Side-chain swaps in a minibinder against a Hoeflea toxin

The surface this binder covered on its target, a toxin from Hoeflea, was mostly helical. It offered a patch of leucines and small residues, bordered by arginines and acidic side chains, with a loop near the N-terminus alongside.

Target sequence, possibly one domain of the toxin: MIRPVYTRLALRDLGNIHAWSVEHFGADQADLYLRQIGATLERAAGAPGFLRDASSVRPGLMKVLAGSHVAYVLSEPGSFRVIRILHGRMDPARWV

Starting minibinder, 69 residues: SPRELYLALVKVAIEILIENPSVTARSARRLMLEFLREYGEENRDVIEAAHRFFLIVIRMVRRNRDDDD

Predicted structure:
Amino acid sequence: MIRPVYTRLALRDLGNIHAWSVEHFGADQADLYLRQIGATLERAAGAPGFLRDASSVRPGLMKVLAGSHVAYVLSEPGSFRVIRILHGRMDPARWV
Amino acid sequence: SPRELYLALVKVAIEILIENPSVTARSARRLMLEFLREYGEENRDVIEAAHRFFLIVIRMVRRNRDDDD
Repeated sequence: MIRPVYTRLALRDLGNIHAWSVEHFGADQADLYLRQIGATLERAAGAPGFLRDASSVRPGLMKVLAGSHVAYVLSEPGSFRVIRILHGRMDPARWV
Repeated sequence: SPRELYLALVKVAIEILIENPSVTARSARRLMLEFLREYGEENRDVIEAAHRFFLIVIRMVRRNRDDDD
């Protein structure tokens, strides 16, 4: 069906998340966590009802919770773009 | 530092994914071996972490590719 497409910044967010997770939880847990984020985004791309409105951050932006992070996405017919993946305590207005 | 090296290696992996979406696990393993040669065994843990990241993200961005691995 629709597969997530990741921006350059979203891929860098994943790298930072993995680095932090390796440092604090070890490589095995970091790998599992990254795969969990990917699975959540795959599910959200196939089921837009999982998405919540994030228009206050940017018009048309949607979001979905993935573990301790929030993925900000643009979801349109036939398209699912992951813009950023930020820790839930980060201010999206500052980073998106 | 180990974190700085890790992020530099991840940056290389991401650039490869952007420029060559058909990159395979075999190519990622070859790059890991080149990193070990260049940066030495003392950095093996960092290089292996970056390699694991690369393998995971290859699968996340994969669409219709053969499963060679």

Every structure and outcome here reflects a computer model's prediction, and none was measured in a lab.

At the start, the binder's first helix placed Tyr6 against target His18 and Ala19, and Ile14 against target Leu11 and Arg12. Its third helix laid Phe53, Ile56 and Met60 across the patch around target Leu14 and Leu34, while binder Arg52 paired with target Asp28 and Asp31. All swaps were made in the binder.

Trial 1. Arg3Ile, Arg52Tyr and Phe53Gln together ranked far worse than the start, which remained the running best. The model could not place the variant reliably, so its contacts were unknown. The two binder arginines had formed salt bridges with target Glu23, Asp28 and Asp31, and Phe53 had rested on target Leu14, Gly15, His18 and Leu34. Removing charge pairs and a central hydrophobic ring at once probably cost too much.

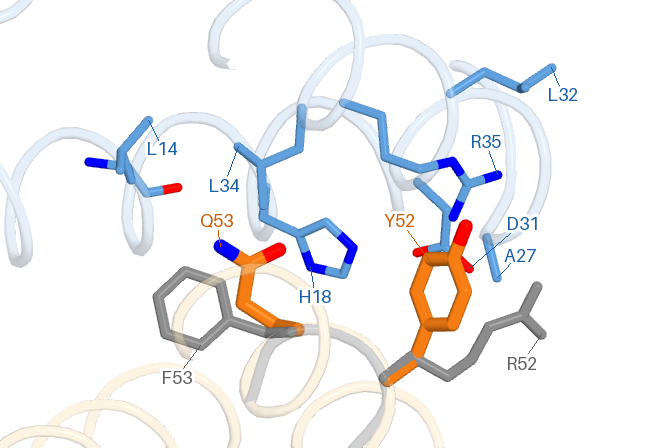
Phe53Gln and Arg52Tyr laid onto the earlier pose near target Leu14, His18, Asp31 and Leu34, with old side chains gray, new ones orange and target residues blue. In every panel, a dashed line is a polar contact in that particular model; the text counts only contacts that most of the models share.

Trial 2. Leu7Asp with Val57Ile ranked better and became the running best. Leu7, in the first helix, had only grazed target Gly15, Asn16 and Ala19, and aspartate made no lasting contact. In the third helix, isoleucine settled against target Leu11, which valine had hardly reached, and binder Arg3 gained contact with target Ala19. The extra carbon at 57 may have filled a gap, though neither swap was tested alone.

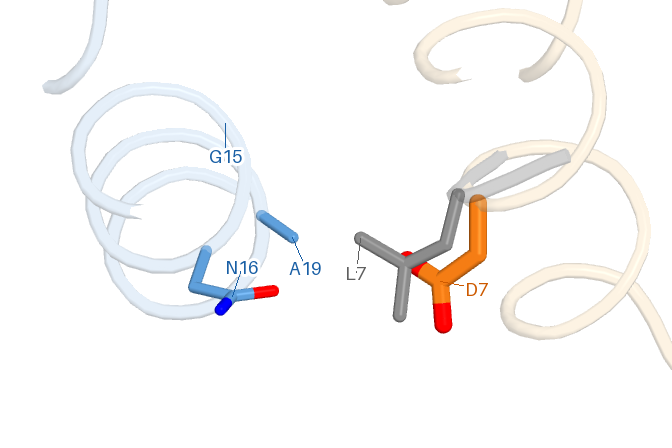
Leu7Asp beside target Gly15, Asn16 and Ala19.

Trial 3. Arg65Val and Asp66Ala left the ranking essentially unchanged and were not kept. Both sat in the binder's C-terminal loop and had no stable contact with the target before or after.

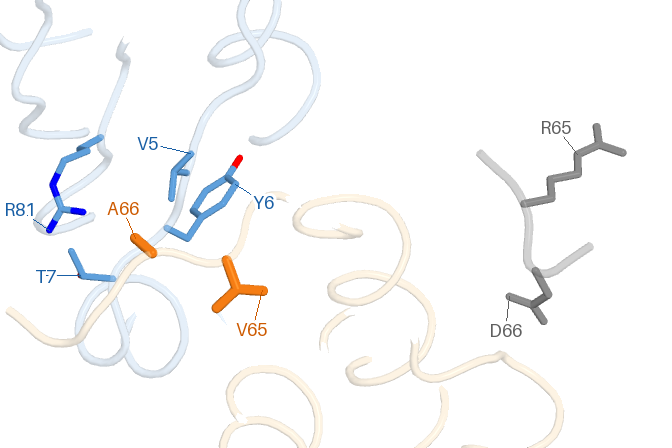
Arg65Val and Asp66Ala, with the old binder laid onto the new pose, near target Val5, Tyr6, Thr7 and Arg81.

Trial 4. Val10Arg plus Ile56Tyr brought a large predicted loss. Val10 had lightly brushed target Gly15, and Ile56 had lain against target Asp31 and Leu34. No dependable pose emerged afterward, so crowding by the two larger side chains was only a plausible explanation.

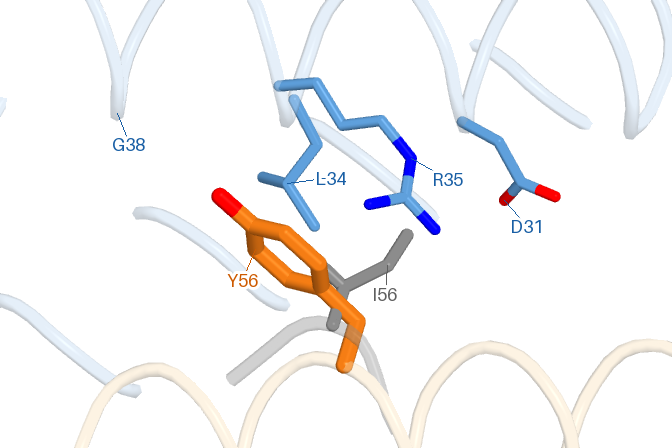
Ile56Tyr with target Asp31, Leu34, Arg35 and Gly38.

Trial 5. Ile57Leu, Arg65Val and Asp66Ala ranked lower than the running best. The loop pair again stayed clear of the target and had been neutral in trial 3, which pointed to Ile57Leu. Leucine still met target Leu11, so the contacts did not explain the drop; perhaps isoleucine's branching fitted better.

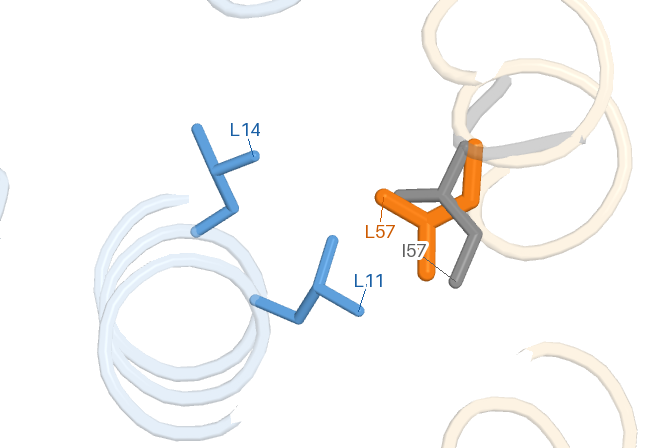
Ile57Leu beside target Leu11 and Leu14.

Trial 6. Glu15Asp, Ile18Ala and Met32Lys ranked about level with the running best and were set aside. Aspartate preserved the salt bridge to target Arg8, alanine gave up most of Ile18's contact with that arginine, and position 32, in the second helix, never engaged the target. The packing at 18 appeared dispensable.

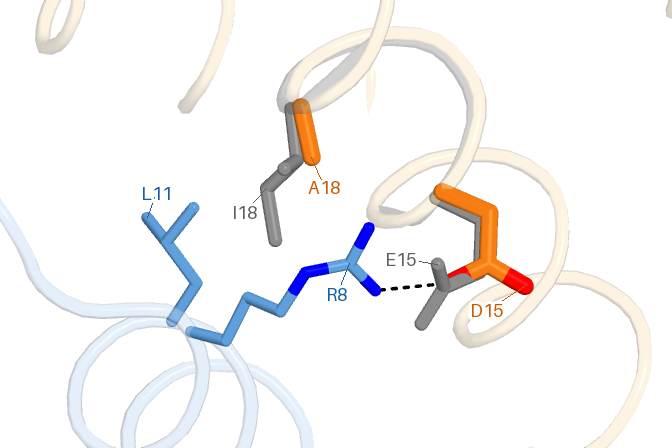
Glu15Asp and Ile18Ala near target Arg8 and Leu11.

Trial 7. Ile14Leu, Glu15Leu and Arg59Tyr made a far poorer predicted binder. Position 14 kept target Leu11 but lost Arg12, and uncharged Leu15 could not pair with target Arg8. Binder Ile57 also shifted from target Leu11 to Leu14. A backbone hydrogen bond between Tyr59 and target Arg3, and new contact between binder Met60 and target Gly38, apparently did not compensate.

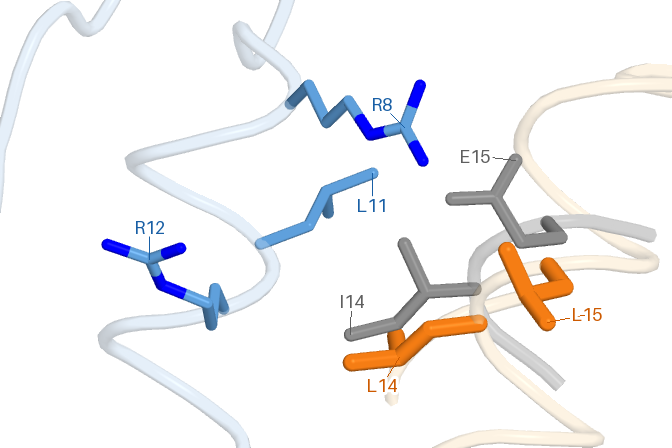
Ile14Leu and Glu15Leu with target Arg8, Leu11 and Arg12.

Trial 8. Glu15Asp, Met60Leu and Asp66Ala gave a predicted gain, and all three entered the running best. Met60 had touched target Tyr6 and Leu14. Leucine kept the former, traded the latter for target Gly38 and added a backbone hydrogen bond to target Arg3. Asp15 still paired with target Arg8, and Ala66 stayed out of contact. A better fit of compact leucine beside the target's loop was the likeliest reason, though it was not isolated.

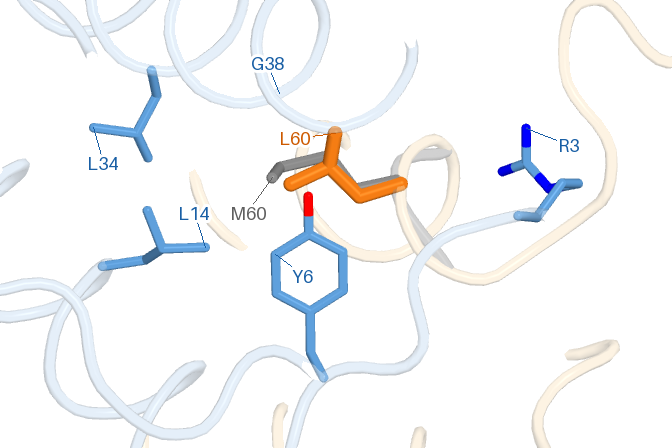
Met60Leu among target Arg3, Tyr6, Leu14, Leu34 and Gly38.

Trial 9. With Ile56Tyr and Asn64Trp, the design was less likely to bind, by the model. Tyr56 exchanged contact with target Asp31 for Arg35 and hydrogen-bonded to the backbone of target Leu34. Asn64 had only skimmed target Arg3, whereas tryptophan covered target Pro4, Val5 and Tyr6 and bonded to the Pro4 backbone. These added contacts did not explain the loss, but both variants carrying Tyr56 had ranked lower.

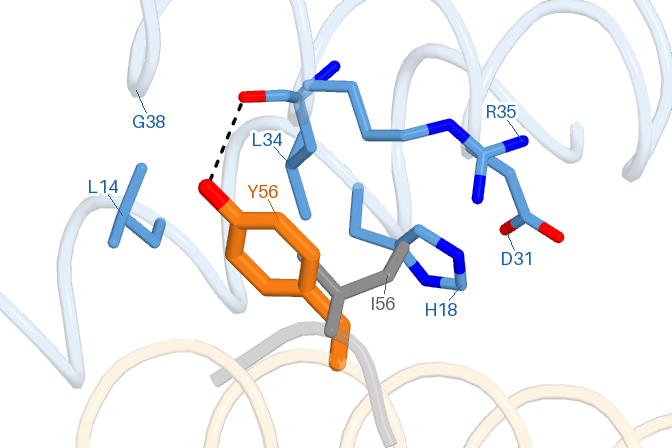
Ile56Tyr near target Asp31, Leu34, Arg35 and Gly38.

Trial 10. Asp7His, Asp15Tyr and Arg63Glu ranked far lower. His7 leaned on target Asn16, while binder Arg3 lost its hydrogen bond to that residue and its contact with target Ala19. Tyr15 gave up the salt bridge to target Arg8, and Glu63 lost a faint contact with target Arg3. Weaker anchoring at two points along the first helix may have been responsible.

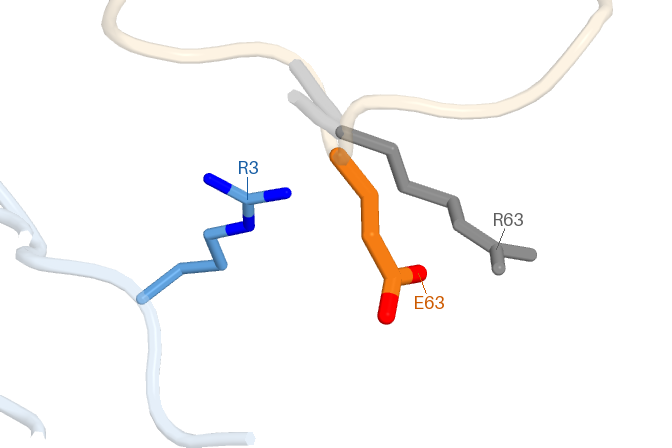
Arg63Glu and target Arg3.

Trial 11. Tyr6Gln, Arg59Glu and Leu60Thr produced a predicted loss. Gln6 still reached target Ala19 but lacked the tyrosine's hydrogen bonds to target His18 and the Gly15 backbone. The smaller Thr60 retained only target Tyr6, and binder Arg3 and Ile57 lost contacts too. A new salt bridge from Glu59 to target Arg35 was evidently not enough.

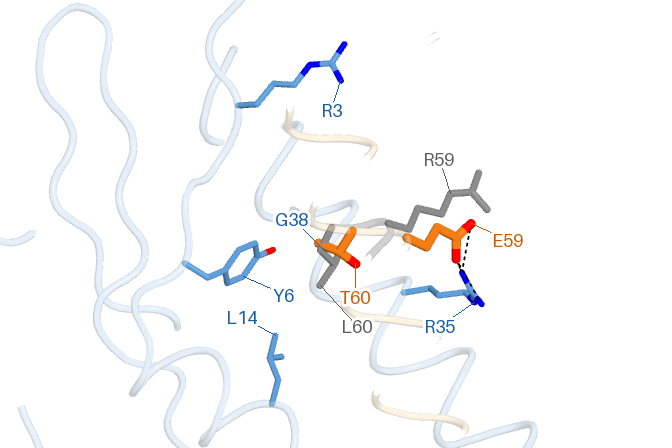
Leu60Thr and Arg59Glu with target Arg3, Tyr6, Arg35 and Gly38.

Trial 12. Tyr6Gln, Arg63Trp and Asn64Trp ranked worse. Position 6 again lost its hydrogen bonds, and binder Arg3 again let go of target Asn16 and Ala19. Trp63 lay on target Met1 and Arg3, binder Ala49 reached target Val22, and Trp64 found no steady partner. The pattern shared with trial 11 suggested that glutamine could not reproduce the tyrosine's reach.

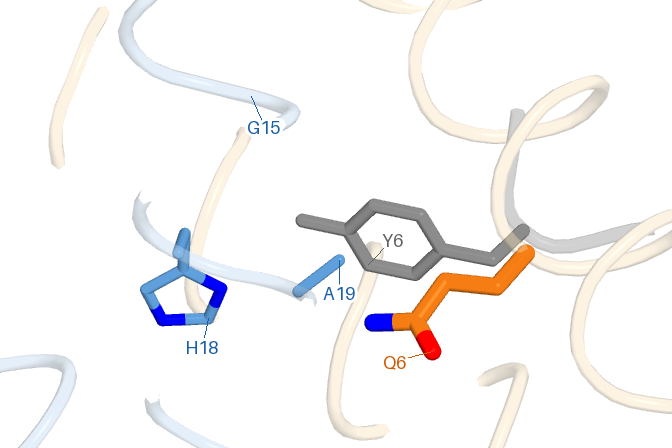
Tyr6Gln beside target Gly15, His18 and Ala19.

Trial 13. Lys11Glu and Ile18Ala made no real difference to the ranking, so the running best stood. Unlike the lysine, Glu11 formed salt bridges with target Arg8 and Arg12. Ala18 lost marginal contacts with target Arg8 and Leu11, while binder Ile14 picked up that arginine. Exposed salt bridges often add little because water competes for the charges, which may have applied here.

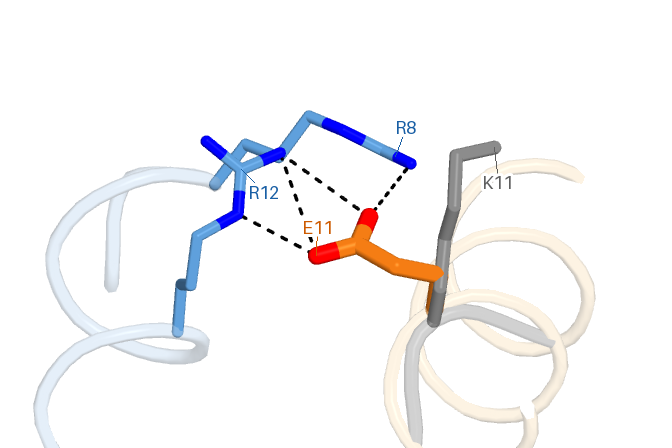
Lys11Glu with target Arg8 and Arg12.

Trial 14. Asp7Lys, Leu60Tyr and Arg62Ala left the design much less likely to bind, by the model. Tyr60 added contact with target Leu14 and a hydrogen bond to the Leu34 backbone, but positions 60 and 62 both lost their backbone bonds to target Arg3. Binder Ile57 left target Leu11, and binder Arg3 switched from target Asn16 and Ala19 to Glu23. Lys7, like aspartate, only grazed target Asn16. The bulky ring may have displaced the third helix.

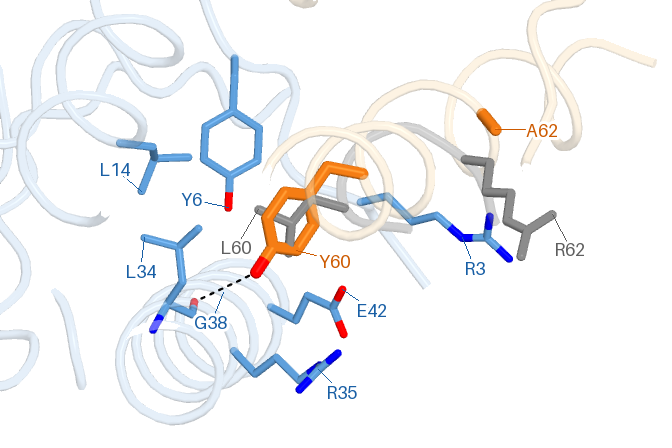
Leu60Tyr and Arg62Ala among target Arg3, Tyr6, Leu14, Leu34 and Gly38.

Trial 15. Asp15Gln and Leu60Asp ranked far worse. Gln15 reduced the salt bridge with target Arg8 to a hydrogen bond. Asp60 paired with target Arg35 in place of leucine's contacts with target Arg3, Tyr6 and Gly38. Binder Val61 took over the last two, and binder Arg52 lost its packing against target Asp31. A charge probably suited this largely nonpolar spot poorly, although either swap could have contributed.

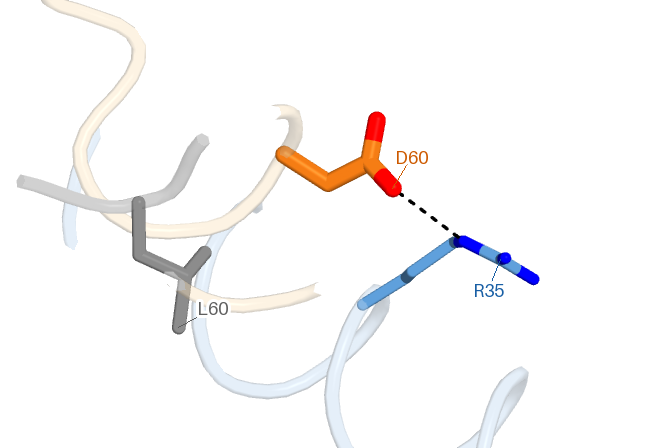
Leu60Asp and target Arg35, with the old binder laid onto the new pose.

Trial 16. Arg3Asn with Ile57Leu was a large predicted loss. The short asparagine no longer reached target Asn16 or Ala19, while Leu57 stayed on target Leu11. The drop exceeded that in trial 5, hinting that the binder's arginine mattered, though the backgrounds differed.

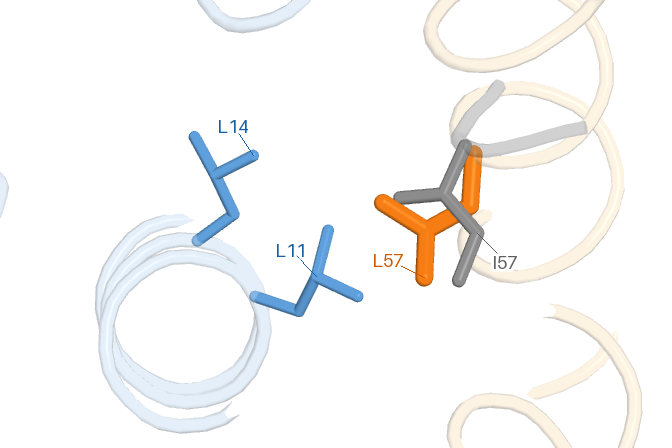
Ile57Leu near target Leu11 and Leu14.

Trial 17. Tyr6Gly and Ile14Gln gave a much poorer predicted binder. The model found no trustworthy pose. Glycine removed the side chain that had engaged target Gly15, His18 and Ala19, and may have loosened the helix. Glutamine put a polar group where isoleucine had covered target Leu11 and Arg12.

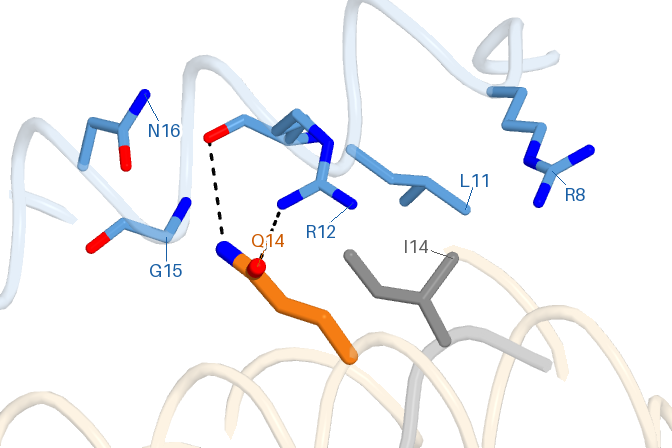
Ile14Gln with target Arg8, Leu11, Arg12, Gly15 and Asn16.

The overall best was the design from trial 8, which ranked far better than the start and carried Leu7Asp, Glu15Asp, Val57Ile, Met60Leu and Asp66Ala.

Final sequence: SPRELYDALVKVAIDILIENPSVTARSARRLMLEFLREYGEENRDVIEAAHRFFLIIIRLVRRNRADDD

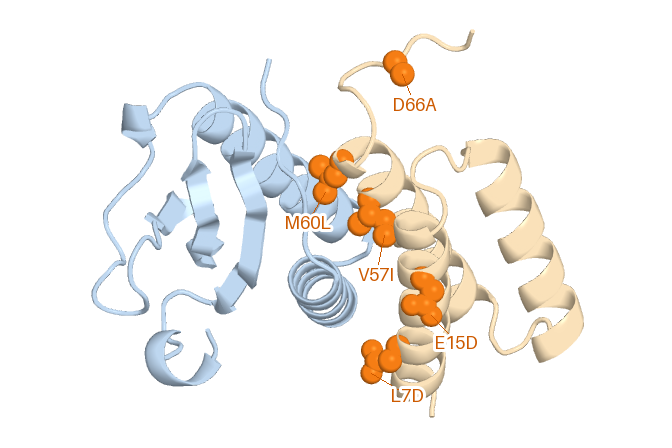
The whole final complex, with the target pale blue, the binder pale orange and side chains that differ from the start as orange spheres.

For this target, the predictions favored a closely fitted hydrophobic center: binder Ile14 and Ile57 on target Leu11, Phe53 and Ile56 around target Leu34, and Leu60 against target Tyr6 and Gly38. Around it, they favored an acid at binder position 15 for target Arg8, tyrosine at 6 for target His18, arginine at 3 for target Asn16 and Ala19, and arginine at 52 for target Asp28 and Asp31. Backbone hydrogen bonds from positions 60 and 62 held target Arg3.

Since swaps came in groups, these preferences remained inferences. The predictions disfavored designs with tyrosine at 56 or 60, leucine at 57, polar residues at 14, 53 or 60, or loss of the tyrosine at 6 or the acid at 15. Binder positions 18, 32, 65 and 66 appeared tolerant, and designs that added salt bridges at the rim or tryptophans in the C-terminal loop showed no predicted gain.